# Shaping an antibody Fv against an HxlR-type helix-turn-helix protein

A leucine sits at the end of a proline-rich, hydrophobic loop in the target, an HTH hxlR-type domain-containing protein. Together with the neighbouring strands and helices, which carry several arginines, this loop forms the site for an antibody Fv.

Target sequence: MTIACTTGQHSDHDVYAAQCPCRAMLDLLANKWSALAIGALEEGPLRFGELQRCLQGVSPKVLTQTLRRLETFGFLDRTVIPAVPLHVEYSLTELGRSAAVPLGQLRSWVEENVDRSAAVQPCAGD

Starting Fv: VH: QVQLVQSGAEVKKPGSSVKVSCKASGYTPDEALISWVRQAPGQGLEWMGRIFLPNDSTNYAQKFQGRVTITADKSTSTAYMELSSLRSEDTAVYYCARMELDPLTEELEDYWGQGTTVTVSS VL: QSVLTQPPSASGTPGQRVTISCSGSSSNIGRHGANWYQQLPGTAPKLLIYDNDDRIRGVPDRFSGSKSGTSASLAISGLQSEDEADYYCAAWDSSLDADVFGGGIKLTVL

Co-folded model of the target and the binder:
């Protein structure tokens, strides 16, 4: 039995169908930087530098790309504040806050279960 | 890199107006704030006003309210500051400053023009 | 009678640490923080420090900023002869709806 998703013509979406638009959303949200960015914004708006400091190890270019894709999909708002200094604030939309629930569950599960994985090695430089 | 080039020095009579231009060259993102700051001979910096390019909103120092107009032309990447009803105390070097965010890293960038000397004398 | 108050001058010798102060109010530095500009002789100003302690790209680590209440400080460690310049503090003032500058401080390197 296969549930099929045809672009723009079905009542149910199927993440297992290669042509379903929901695959693009899954691809974005399954990215670690997307998940971490949404999580960091749960407590309120953050500036770019605050996000970068929270998301340890992300490069500015990767963070920018991630945030712009999240904005394009409607998960966050980017607001340019014409103050001195000029800066940008990111905040979750209603859709972004709804996505934060399952992503938070994933992050919690990972934190609780990392020691149970044979592939993950403790490392002094981790 | 952005470079800001201002129009040349001007000598004006009291009561007249001056319009100083500030042209940006190189890549110029739309999300920018352009400020005008002047410096009278031997004096400190004095903020005149600013324009936020995305929506053309302006703020002017109270001292200049009613005499200063700041505008921008995005098609030529040029900002303008016009000061009317000139007096001798308006003799100064006028600077434009552009503040923008790096489109790849969102780091703050700060650029200044070379300054335009305006001399008001009879 | 600048809205922000700076001493008119300061001096130091090469290698020393110099601290430059700026006094404001709750409507400016207290609420919005401070920025610092350097103006070398005969040149346009340039931004060194924004948002109290953030350095513009390319500004050496020996320049640092801080804020305490309604006052701000710029510290220059390892003073060098090319640091001889005028230094201005600046801040947004919400009661004036404008940027404000200090009167500037002339730093001499002896």
């Amino acid at each position: 039995m296969t549930i099929a998703c045809t672009t723009g013509q079905h009542s149910d979406h199927d993440v297992y169908a290669a042509q379903c638009p929901c695959r693009a959303m899954l691809d974005l949200l399954a990215n670690k930087w997307s998940a971490l960015a949404i999580g960091a914004l749960e407590e309120g708006p953050l500036r770019f530098g605050e996000l970068q400091r929270c998301l340890q190890g992300v490069s500015p270019k990767v963070l920018t790309q991630t945030l712009r894709r999240l904005e394009t999909f409607g998960f966050l708002d980017r607001t340019v504040i014409p103050a001195v200094p000029l800066h940008v604030e990111y905040s979750l939309t209603e859709l972004g806050r709804s996505a934060a629930v399952p992503l938070g569950q994933l992050r919690s599960w990972v934190e609780e279960n990392v020691d149970r994985s044979a592939a993950v090695q403790p490392c002094a430089g981790d | 890199q952005v470079q800001l080039v201002q129009s040349g020095a001007e000598v004006k009579k009291p009561g007249s107006s001056v319009k100083v231009s500030c042209k940006a060259s190189g890549y110029t993102p739309d999300e920018a704030l352009i400020s005008w700051v002047r410096q009278a001979p031997g004096q400190g910096l004095e903020w005149m006003g600013r324009i936020f390019l995305p929506n053309d909103s302006t703020n002017y120092a109270q001292k200049f309210q009613g005499r200063v107009t700041i505008t921008a032309d995005k098609s030529t990447s040029t900002a303008y500051m016009e000061l009317s009803s000139l007096r001798s105390e308006d003799t100064a070097v006028y600077y434009c400053a552009r503040m923008e965010l790096d489109p790849l890293t969102e780091e703050l960038e700060d650029y200044w023009g070379q300054g335009t000397t305006v001399t008001v004398s009879s | 009678q600048s809205v922000l108050t700076q001493p008119p001058s300061a001096s130091g010798t090469p290698g020393q640490r110099v601290t430059i102060s700026c006094s404001g109010s709750s409507s400016n530095i207290g609420r919005h923080g401070a920025n610092w500009y350097q103006q070398l002789p005969g040149t346009a100003p340039k931004l060194l420090i924004y948002d109290n302690d953030d350095r513009i790209r390319g500004v050496p680590d020996r320049f640092s900023g801080s804020k305490s209440g309604t006052s701000a400080s710029l510290a220059i460690s390892g003073l060098q002869s090319e640091d001889e310049a005028d230094y201005y503090c600046a801040a947004w003032d919400s009661s004036l709806d404008a940027d404000v500058f200090g009167g500037g401080i002339k730093l001499t390197v002896l």

All structures and binding effects described here are computed, not measured. Residues are numbered sequentially along each chain, not by an antibody scheme.

In the starting model, heavy-chain Phe52, Met99, Leu101 and Leu108 gather around that leucine, target Leu86. Heavy-chain Glu31 and Glu106 and light-chain Asp51 pair with target arginines. Each mutant is built on the current lead, the best design so far, which at first is the starting Fv.

## Heavy-chain F52I

F52I likely makes the Fv a looser binder than the current lead. Phe52, in CDR-H2, lies against target Val80, Pro82 and Leu86. Isoleucine is also hydrophobic, but it may be too short to span that patch. The mutant cannot be placed reliably on the target, so this remains an inference. Phe52 stays.

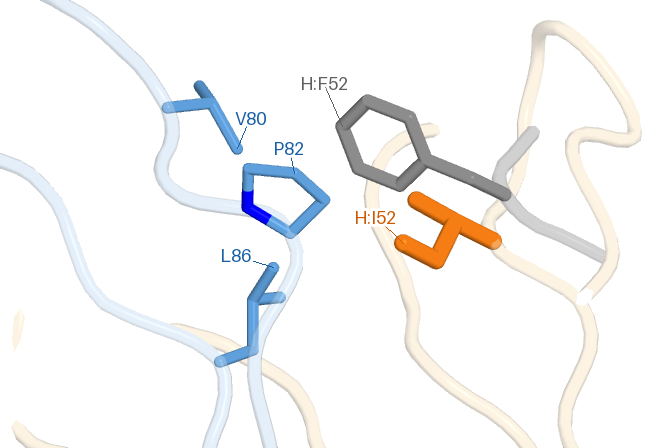
Heavy-chain F52I, with the old side chain in gray, the new one in orange, and target Val80, Pro82 and Leu86 in blue. These views use one predicted model apiece and draw its polar contacts as dashes; the text follows the consensus of the predictions, so the two can differ.

## Heavy-chain L33F, F52Y, P103R and L104K

This mutant carries L33F, F52Y, P103R and L104K; its predicted affinity is lower than the current lead's. Before the swaps, Leu33 grazes target Ala83, Val84 and Leu86, on the loop that Phe52 covers. Pro103 lies lightly against target Thr64 and Arg68, and the backbone of Leu104 hydrogen-bonds to Thr64.

Larger side chains might crowd the loop, and new positive charges might be repelled by the basic helix. With no dependable model of the complex, no single swap can be blamed, and none is kept.

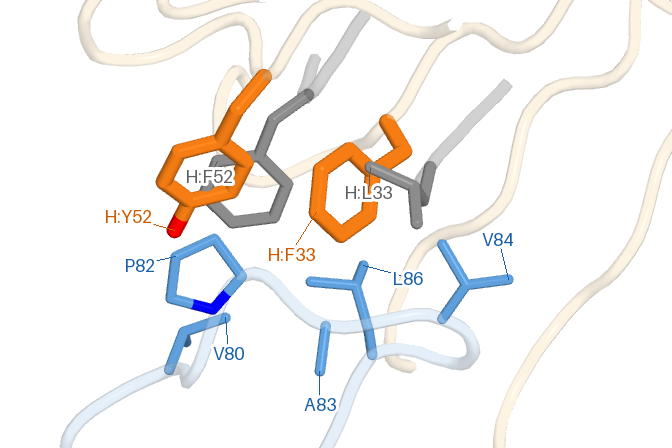
Heavy-chain L33F and F52Y beside target Val80, Pro82, Ala83, Val84 and Leu86.

## Heavy-chain L104I, T105N and L108F with light-chain D99S

When heavy-chain L104I, T105N and L108F and light-chain D99S enter the current lead, predicted binding is essentially unchanged. The new heavy-chain residues inherit the old roles: Ile104 bonds through its backbone to target Thr64, Asn105 rests on Pro60, and Phe108 meets Leu86. Light-chain Ser99 only skims target Val84, where aspartate sits closely.

Elsewhere, gains and losses may cancel. Heavy-chain Leu33, for example, gains packing against target Leu86 as heavy-chain Leu101 loses it. The swaps are set aside.

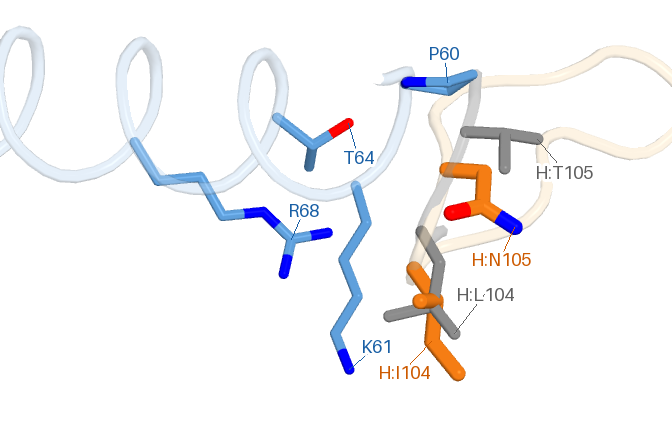
Heavy-chain T105N and L104I near target Pro60, Lys61, Thr64 and Arg68.

## Light-chain D99Y

The D99Y mutant should bind the target more tightly than the current lead. In CDR-L3, both aspartate and tyrosine contact target Val84, but an uncharged side chain plausibly suits that nonpolar neighbour better in this setting.

The surroundings also shift. Heavy-chain Leu33 settles onto target Pro82 and Leu86, and light-chain Asn35 onto Pro85, while heavy-chain Met99 loses its packing against Leu86 and light-chain Tyr50 its packing against Pro85. The benefit may therefore be partly indirect. D99Y is carried forward.

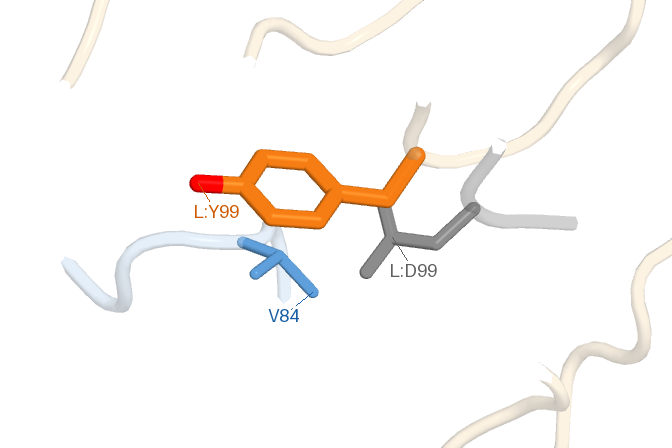
Light-chain D99Y next to target Val84.

## Heavy-chain P103E

P103E likely makes the Fv neither a tighter nor a looser binder than the current lead. Pro103, in CDR-H3, now has a backbone hydrogen bond to target Arg68. Glutamate only brushes target Thr64 and Arg68 and forms no salt bridge. Placing opposite charges near each other does not ensure that they pair. Proline is retained.

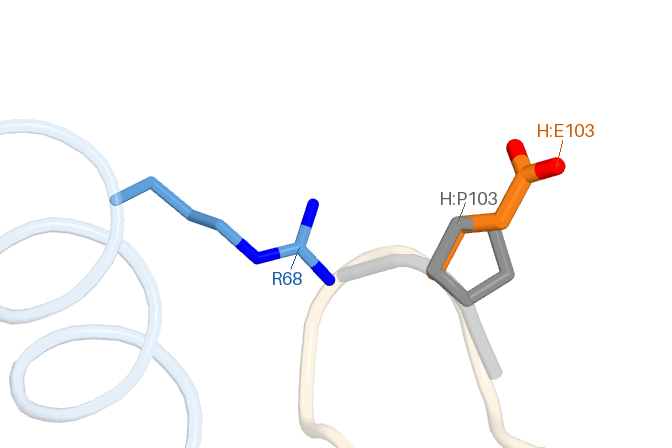
Heavy-chain P103E beside target Arg68.

## Heavy-chain E31A

With E31A on the Fv, computed affinity falls below that of the current lead. Glu31, in CDR-H1, forms a salt bridge with target Arg78 and leans on Val80. Alanine loses both interactions and has only a faint contact with target Leu86. Glutamate's charge and reach probably both contribute, and it stays.

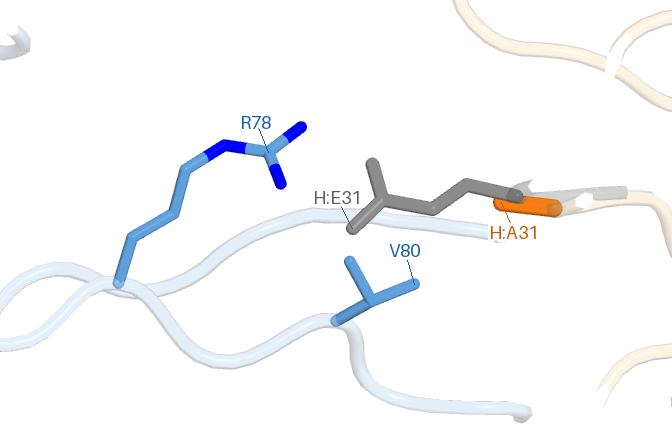
Heavy-chain E31A with target Arg78 and Val80.

## Heavy-chain L33Y, F52V and T105L with light-chain N35W

When heavy-chain L33Y, F52V and T105L and light-chain N35W are introduced into the current lead, predicted binding is greatly weakened. In the lead, heavy-chain Leu33 and Phe52 together cover target Val80, Pro82, Val84 and Leu86. Heavy-chain Thr105 meets target Pro60, and light-chain Asn35 meets Pro85.

So many changes of size could spoil the fit around the loop. The mutant yields no trustworthy bound arrangement, however, and the effects cannot be separated. All are discarded.

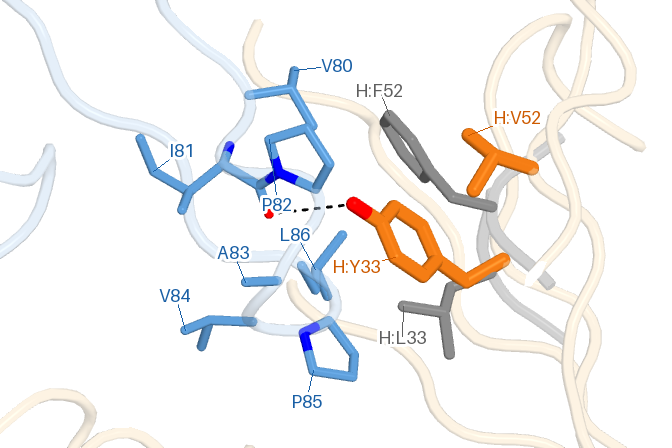
Heavy-chain L33Y and F52V along the target stretch from Val80 to Leu86.

## Heavy-chain E106V

The E106V mutant should bind less tightly than the current lead. Glu106, in CDR-H3, forms salt bridges with target Arg68 and Arg78, hydrogen-bonds to Tyr90, and lies against Phe48 and Thr64. Valine keeps the contact with target Phe48 and adds Val88, but its side chain can make none of the polar links. Hydrophobic contact apparently cannot replace a carboxylate between arginines, so Glu106 remains.

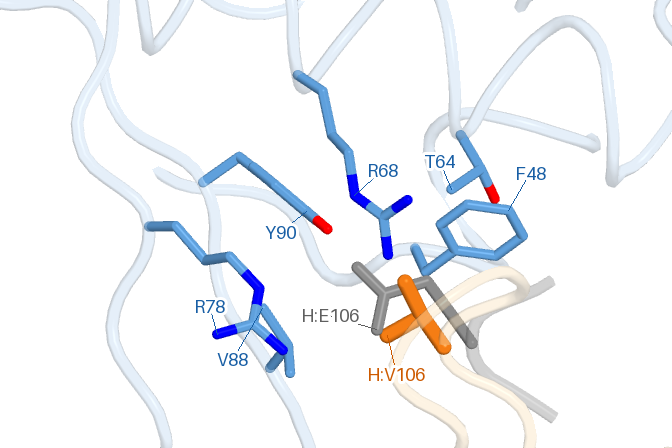
Heavy-chain E106V among target Phe48, Thr64, Arg68, Arg78, Val88 and Tyr90.

## Heavy-chain T105P

T105P likely makes the Fv a far looser binder than the current lead. Thr105 rests on target Pro60, and where the mutant would sit is uncertain. Proline removes a backbone NH and restricts the backbone angles, so it may distort CDR-H3 and displace the adjacent Glu106. The swap is dropped.

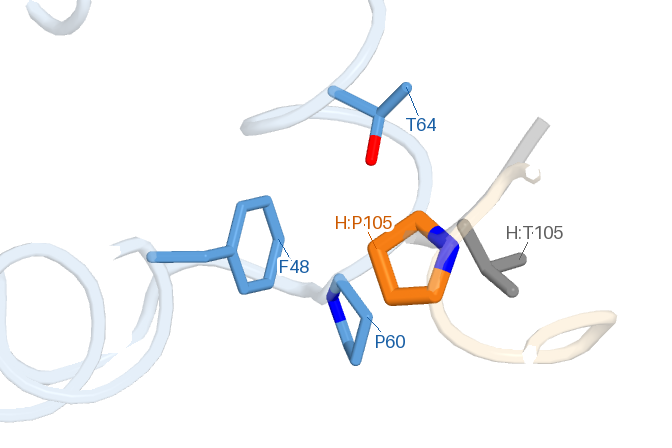
Heavy-chain T105P near target Phe48, Pro60 and Thr64.

## Light-chain Y99Q

This mutant carries Y99Q; its predicted affinity matches that of the current lead. Glutamine contacts target Val84 as tyrosine does, and light-chain Trp92 gains contact with target Ala83. An aromatic ring thus seems unnecessary at this position, since a neutral, flexible side chain serves about as well. The lead keeps Tyr99.

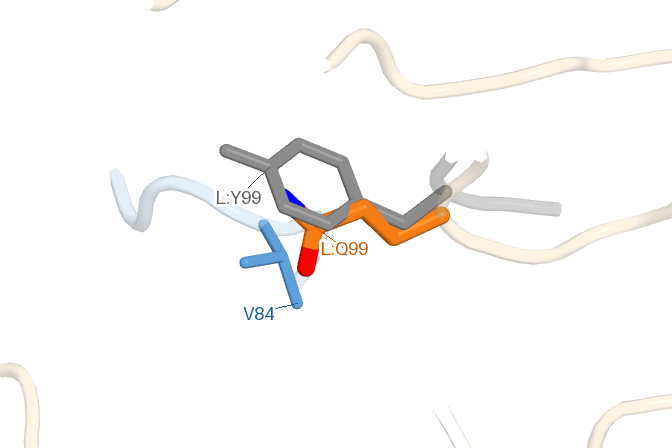
Light-chain Y99Q beside target Val84.

## Heavy-chain F52I in the light-chain Tyr99 background

When F52I is introduced into the current lead, which now has light-chain Tyr99, modelled binding is sharply weakened. This time the structure suggests why. Phenylalanine spans target Val80, Pro82 and Leu86, whereas isoleucine reaches only Pro82.

The loss spreads to its neighbours: heavy-chain Leu33 no longer presses on target Pro82, and heavy-chain Arg50 loses its hydrogen bond to that residue's backbone. The ring appears to seat the loop for the residues around it, and it is retained.

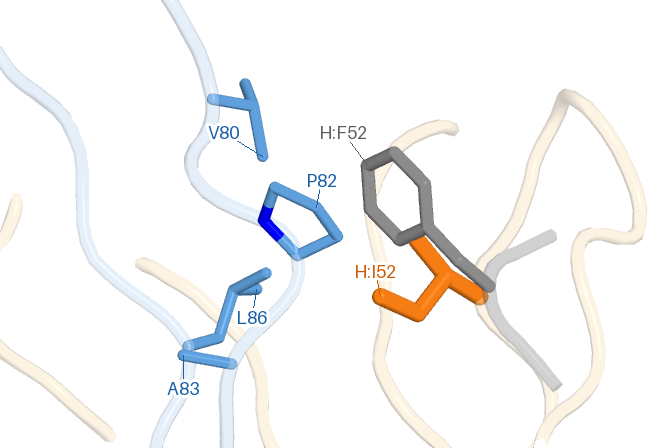
Heavy-chain F52I with target Val80, Pro82, Ala83 and Leu86.

## Heavy-chain L33I

The L33I mutant should bind about as well as the current lead. Either isomer at this CDR-H1 position lies against target Pro82, Val84 and Leu86. Moving the branch point preserves size and hydrophobicity, which seems to be sufficient here. Leu33 stays.

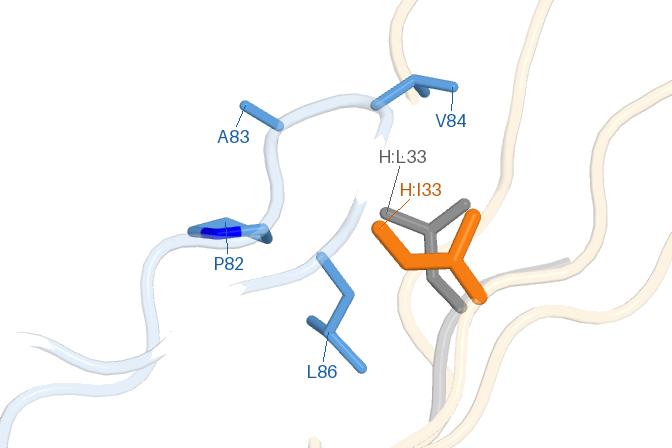
Heavy-chain L33I beside target Pro82, Ala83, Val84 and Leu86.

## Heavy-chain L104D

L104D likely leaves binding neither tighter nor looser than in the current lead. Leucine and aspartate alike make only glancing contact with target Pro60, Lys61 and Thr64, and the new carboxylate does not pair with the lysine. A side chain so little engaged can apparently change its chemistry at little cost. The swap is not adopted.

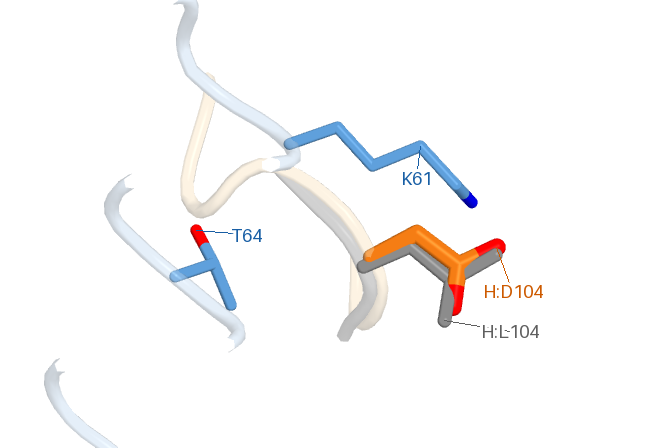
Heavy-chain L104D near target Lys61 and Thr64.

## Heavy-chain M99Q

With M99Q on the Fv, predicted affinity rises above that of the current lead. Met99, in CDR-H3, contacts target Val84 and Pro85. Glutamine keeps Pro85 and adds a hydrogen bond to the backbone of target Leu86, although both this position and heavy-chain Leu33 give up packing against Val84.

Even a hydrophobic loop has polar backbone groups. Glutamine, similar in length to methionine, probably gains by offering one of them a partner. M99Q joins the lead.

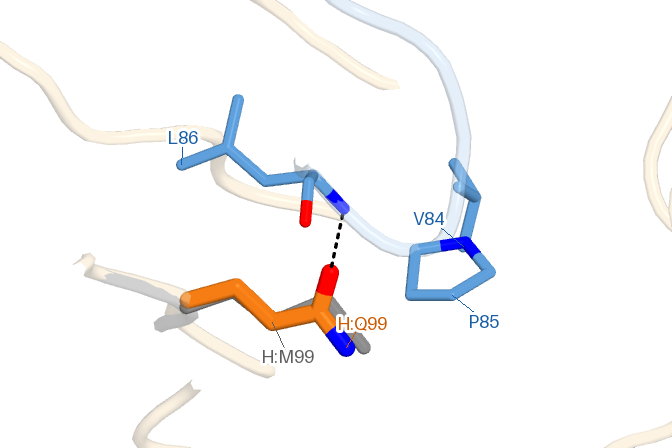
Heavy-chain M99Q with target Val84, Pro85 and Leu86.

## Light-chain D53Y

When D53Y is added to the current lead, computed binding hardly changes. Asp53, in CDR-L2, has no persistent contact with the target. Tyrosine reaches target Arg53, and light-chain His32 gains a backbone hydrogen bond to target Arg47. The contacts do not explain why these additions bring no benefit. The lead is unchanged.

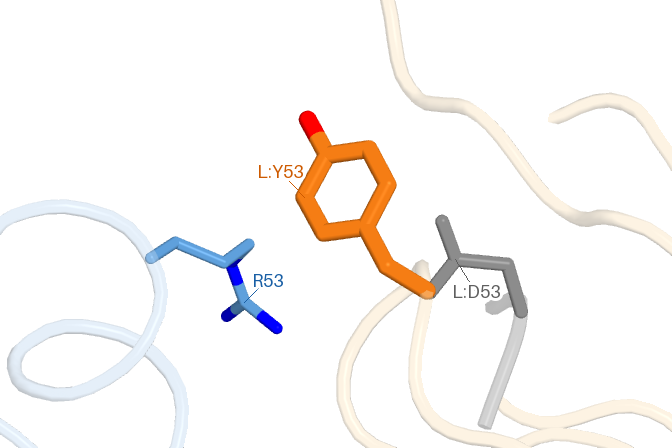
Light-chain D53Y next to target Arg53.

## Light-chain D54Y

The D54Y mutant should bind about as tightly as the current lead. Asp54, also in CDR-L2, only grazes target Arg53. Tyrosine lies across target Gly49, Gln52 and Arg53 and hydrogen-bonds to Gln52. Further contacts appear elsewhere, including a backbone hydrogen bond between light-chain Asp51 and target Arg53. Losing a negative charge near an arginine may offset these gains. Asp54 stays.

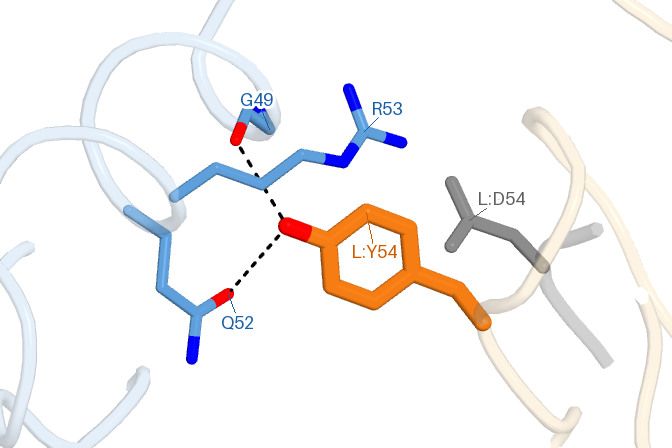
Light-chain D54Y beside target Gly49, Gln52 and Arg53.

## Heavy-chain E100Y and L101R with light-chain D53Y and Y99D

Together, heavy-chain E100Y and L101R and light-chain D53Y and Y99D likely make the Fv a tighter binder than the current lead. In CDR-H3, Leu101 rests against target Leu86, whereas Arg101 hydrogen-bonds to its backbone and reaches Val88. Heavy-chain Tyr100, like the glutamate it replaces, only skims Leu86. Light-chain Tyr53 again meets target Arg53, and the restored light-chain Asp99 keeps the contact with Val84.

Elsewhere in the heavy chain, Leu33 regains target Val84, Thr105 forms a backbone hydrogen bond to target Thr64, and Glu107 meets target Pro60. Arginine's long stem and polar tip offer an appealing explanation, but no mutant isolates L101R, and D53Y alone is neutral. The credit belongs to the set, which is kept whole.

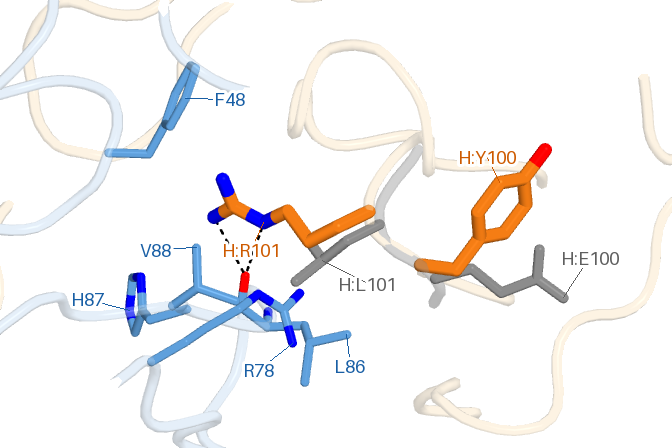
Heavy-chain L101R and E100Y among target Phe48, Arg78, Leu86, His87 and Val88.

## The resulting Fv and the target's preferences

This last mutant is the best of the series and is predicted to bind far more tightly than the starting Fv. It differs from the start by heavy-chain M99Q, E100Y and L101R and light-chain D53Y.

Final Fv: VH: QVQLVQSGAEVKKPGSSVKVSCKASGYTPDEALISWVRQAPGQGLEWMGRIFLPNDSTNYAQKFQGRVTITADKSTSTAYMELSSLRSEDTAVYYCARQYRDPLTEELEDYWGQGTTVTVSS VL: QSVLTQPPSASGTPGQRVTISCSGSSSNIGRHGANWYQQLPGTAPKLLIYDNYDRIRGVPDRFSGSKSGTSASLAISGLQSEDEADYYCAAWDSSLDADVFGGGIKLTVL

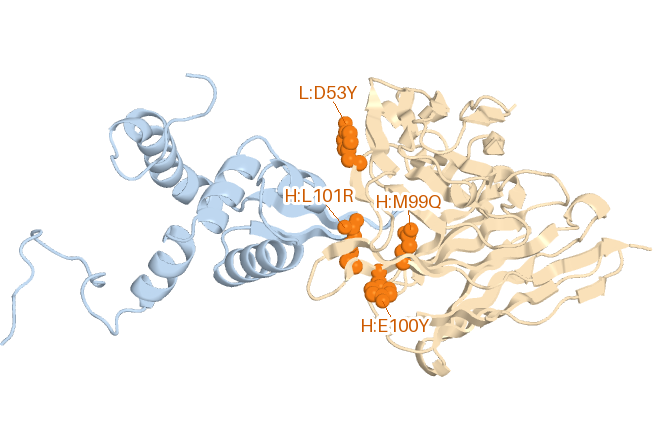
The whole final complex, with the target in pale blue, the Fv in pale orange, and side chains that differ from the start as orange spheres.

The predictions favor a binder that covers the nonpolar surface from target Val80 to Leu86 while also hydrogen-bonding to its backbone. In the heavy chain, the cover calls for phenylalanine at position 52 and a medium-sized aliphatic residue, leucine or isoleucine, at 33. The hydrogen bonds come from long polar side chains: Arg50, Gln99 and Arg101, the last supported only in combination.

They also favor carboxylates at heavy-chain positions 31 and 106, which between them engage target Arg68 and Arg78. Light-chain Asp51 pairs similarly with target Arg47, though no mutant tests it. Heavy-chain positions 103 and 104 and light-chain positions 53, 54 and 99 allow more variety, and extra contacts there do not necessarily raise predicted affinity.

The changes to avoid are all in the heavy chain: trading the Phe52 ring for a smaller branched side chain, removing the charge of Glu31 or Glu106, and placing proline at 105. Aromatic residues at heavy-chain 33 and tryptophan at light-chain 35 also deserve caution, although the evidence against them comes only from combined swaps.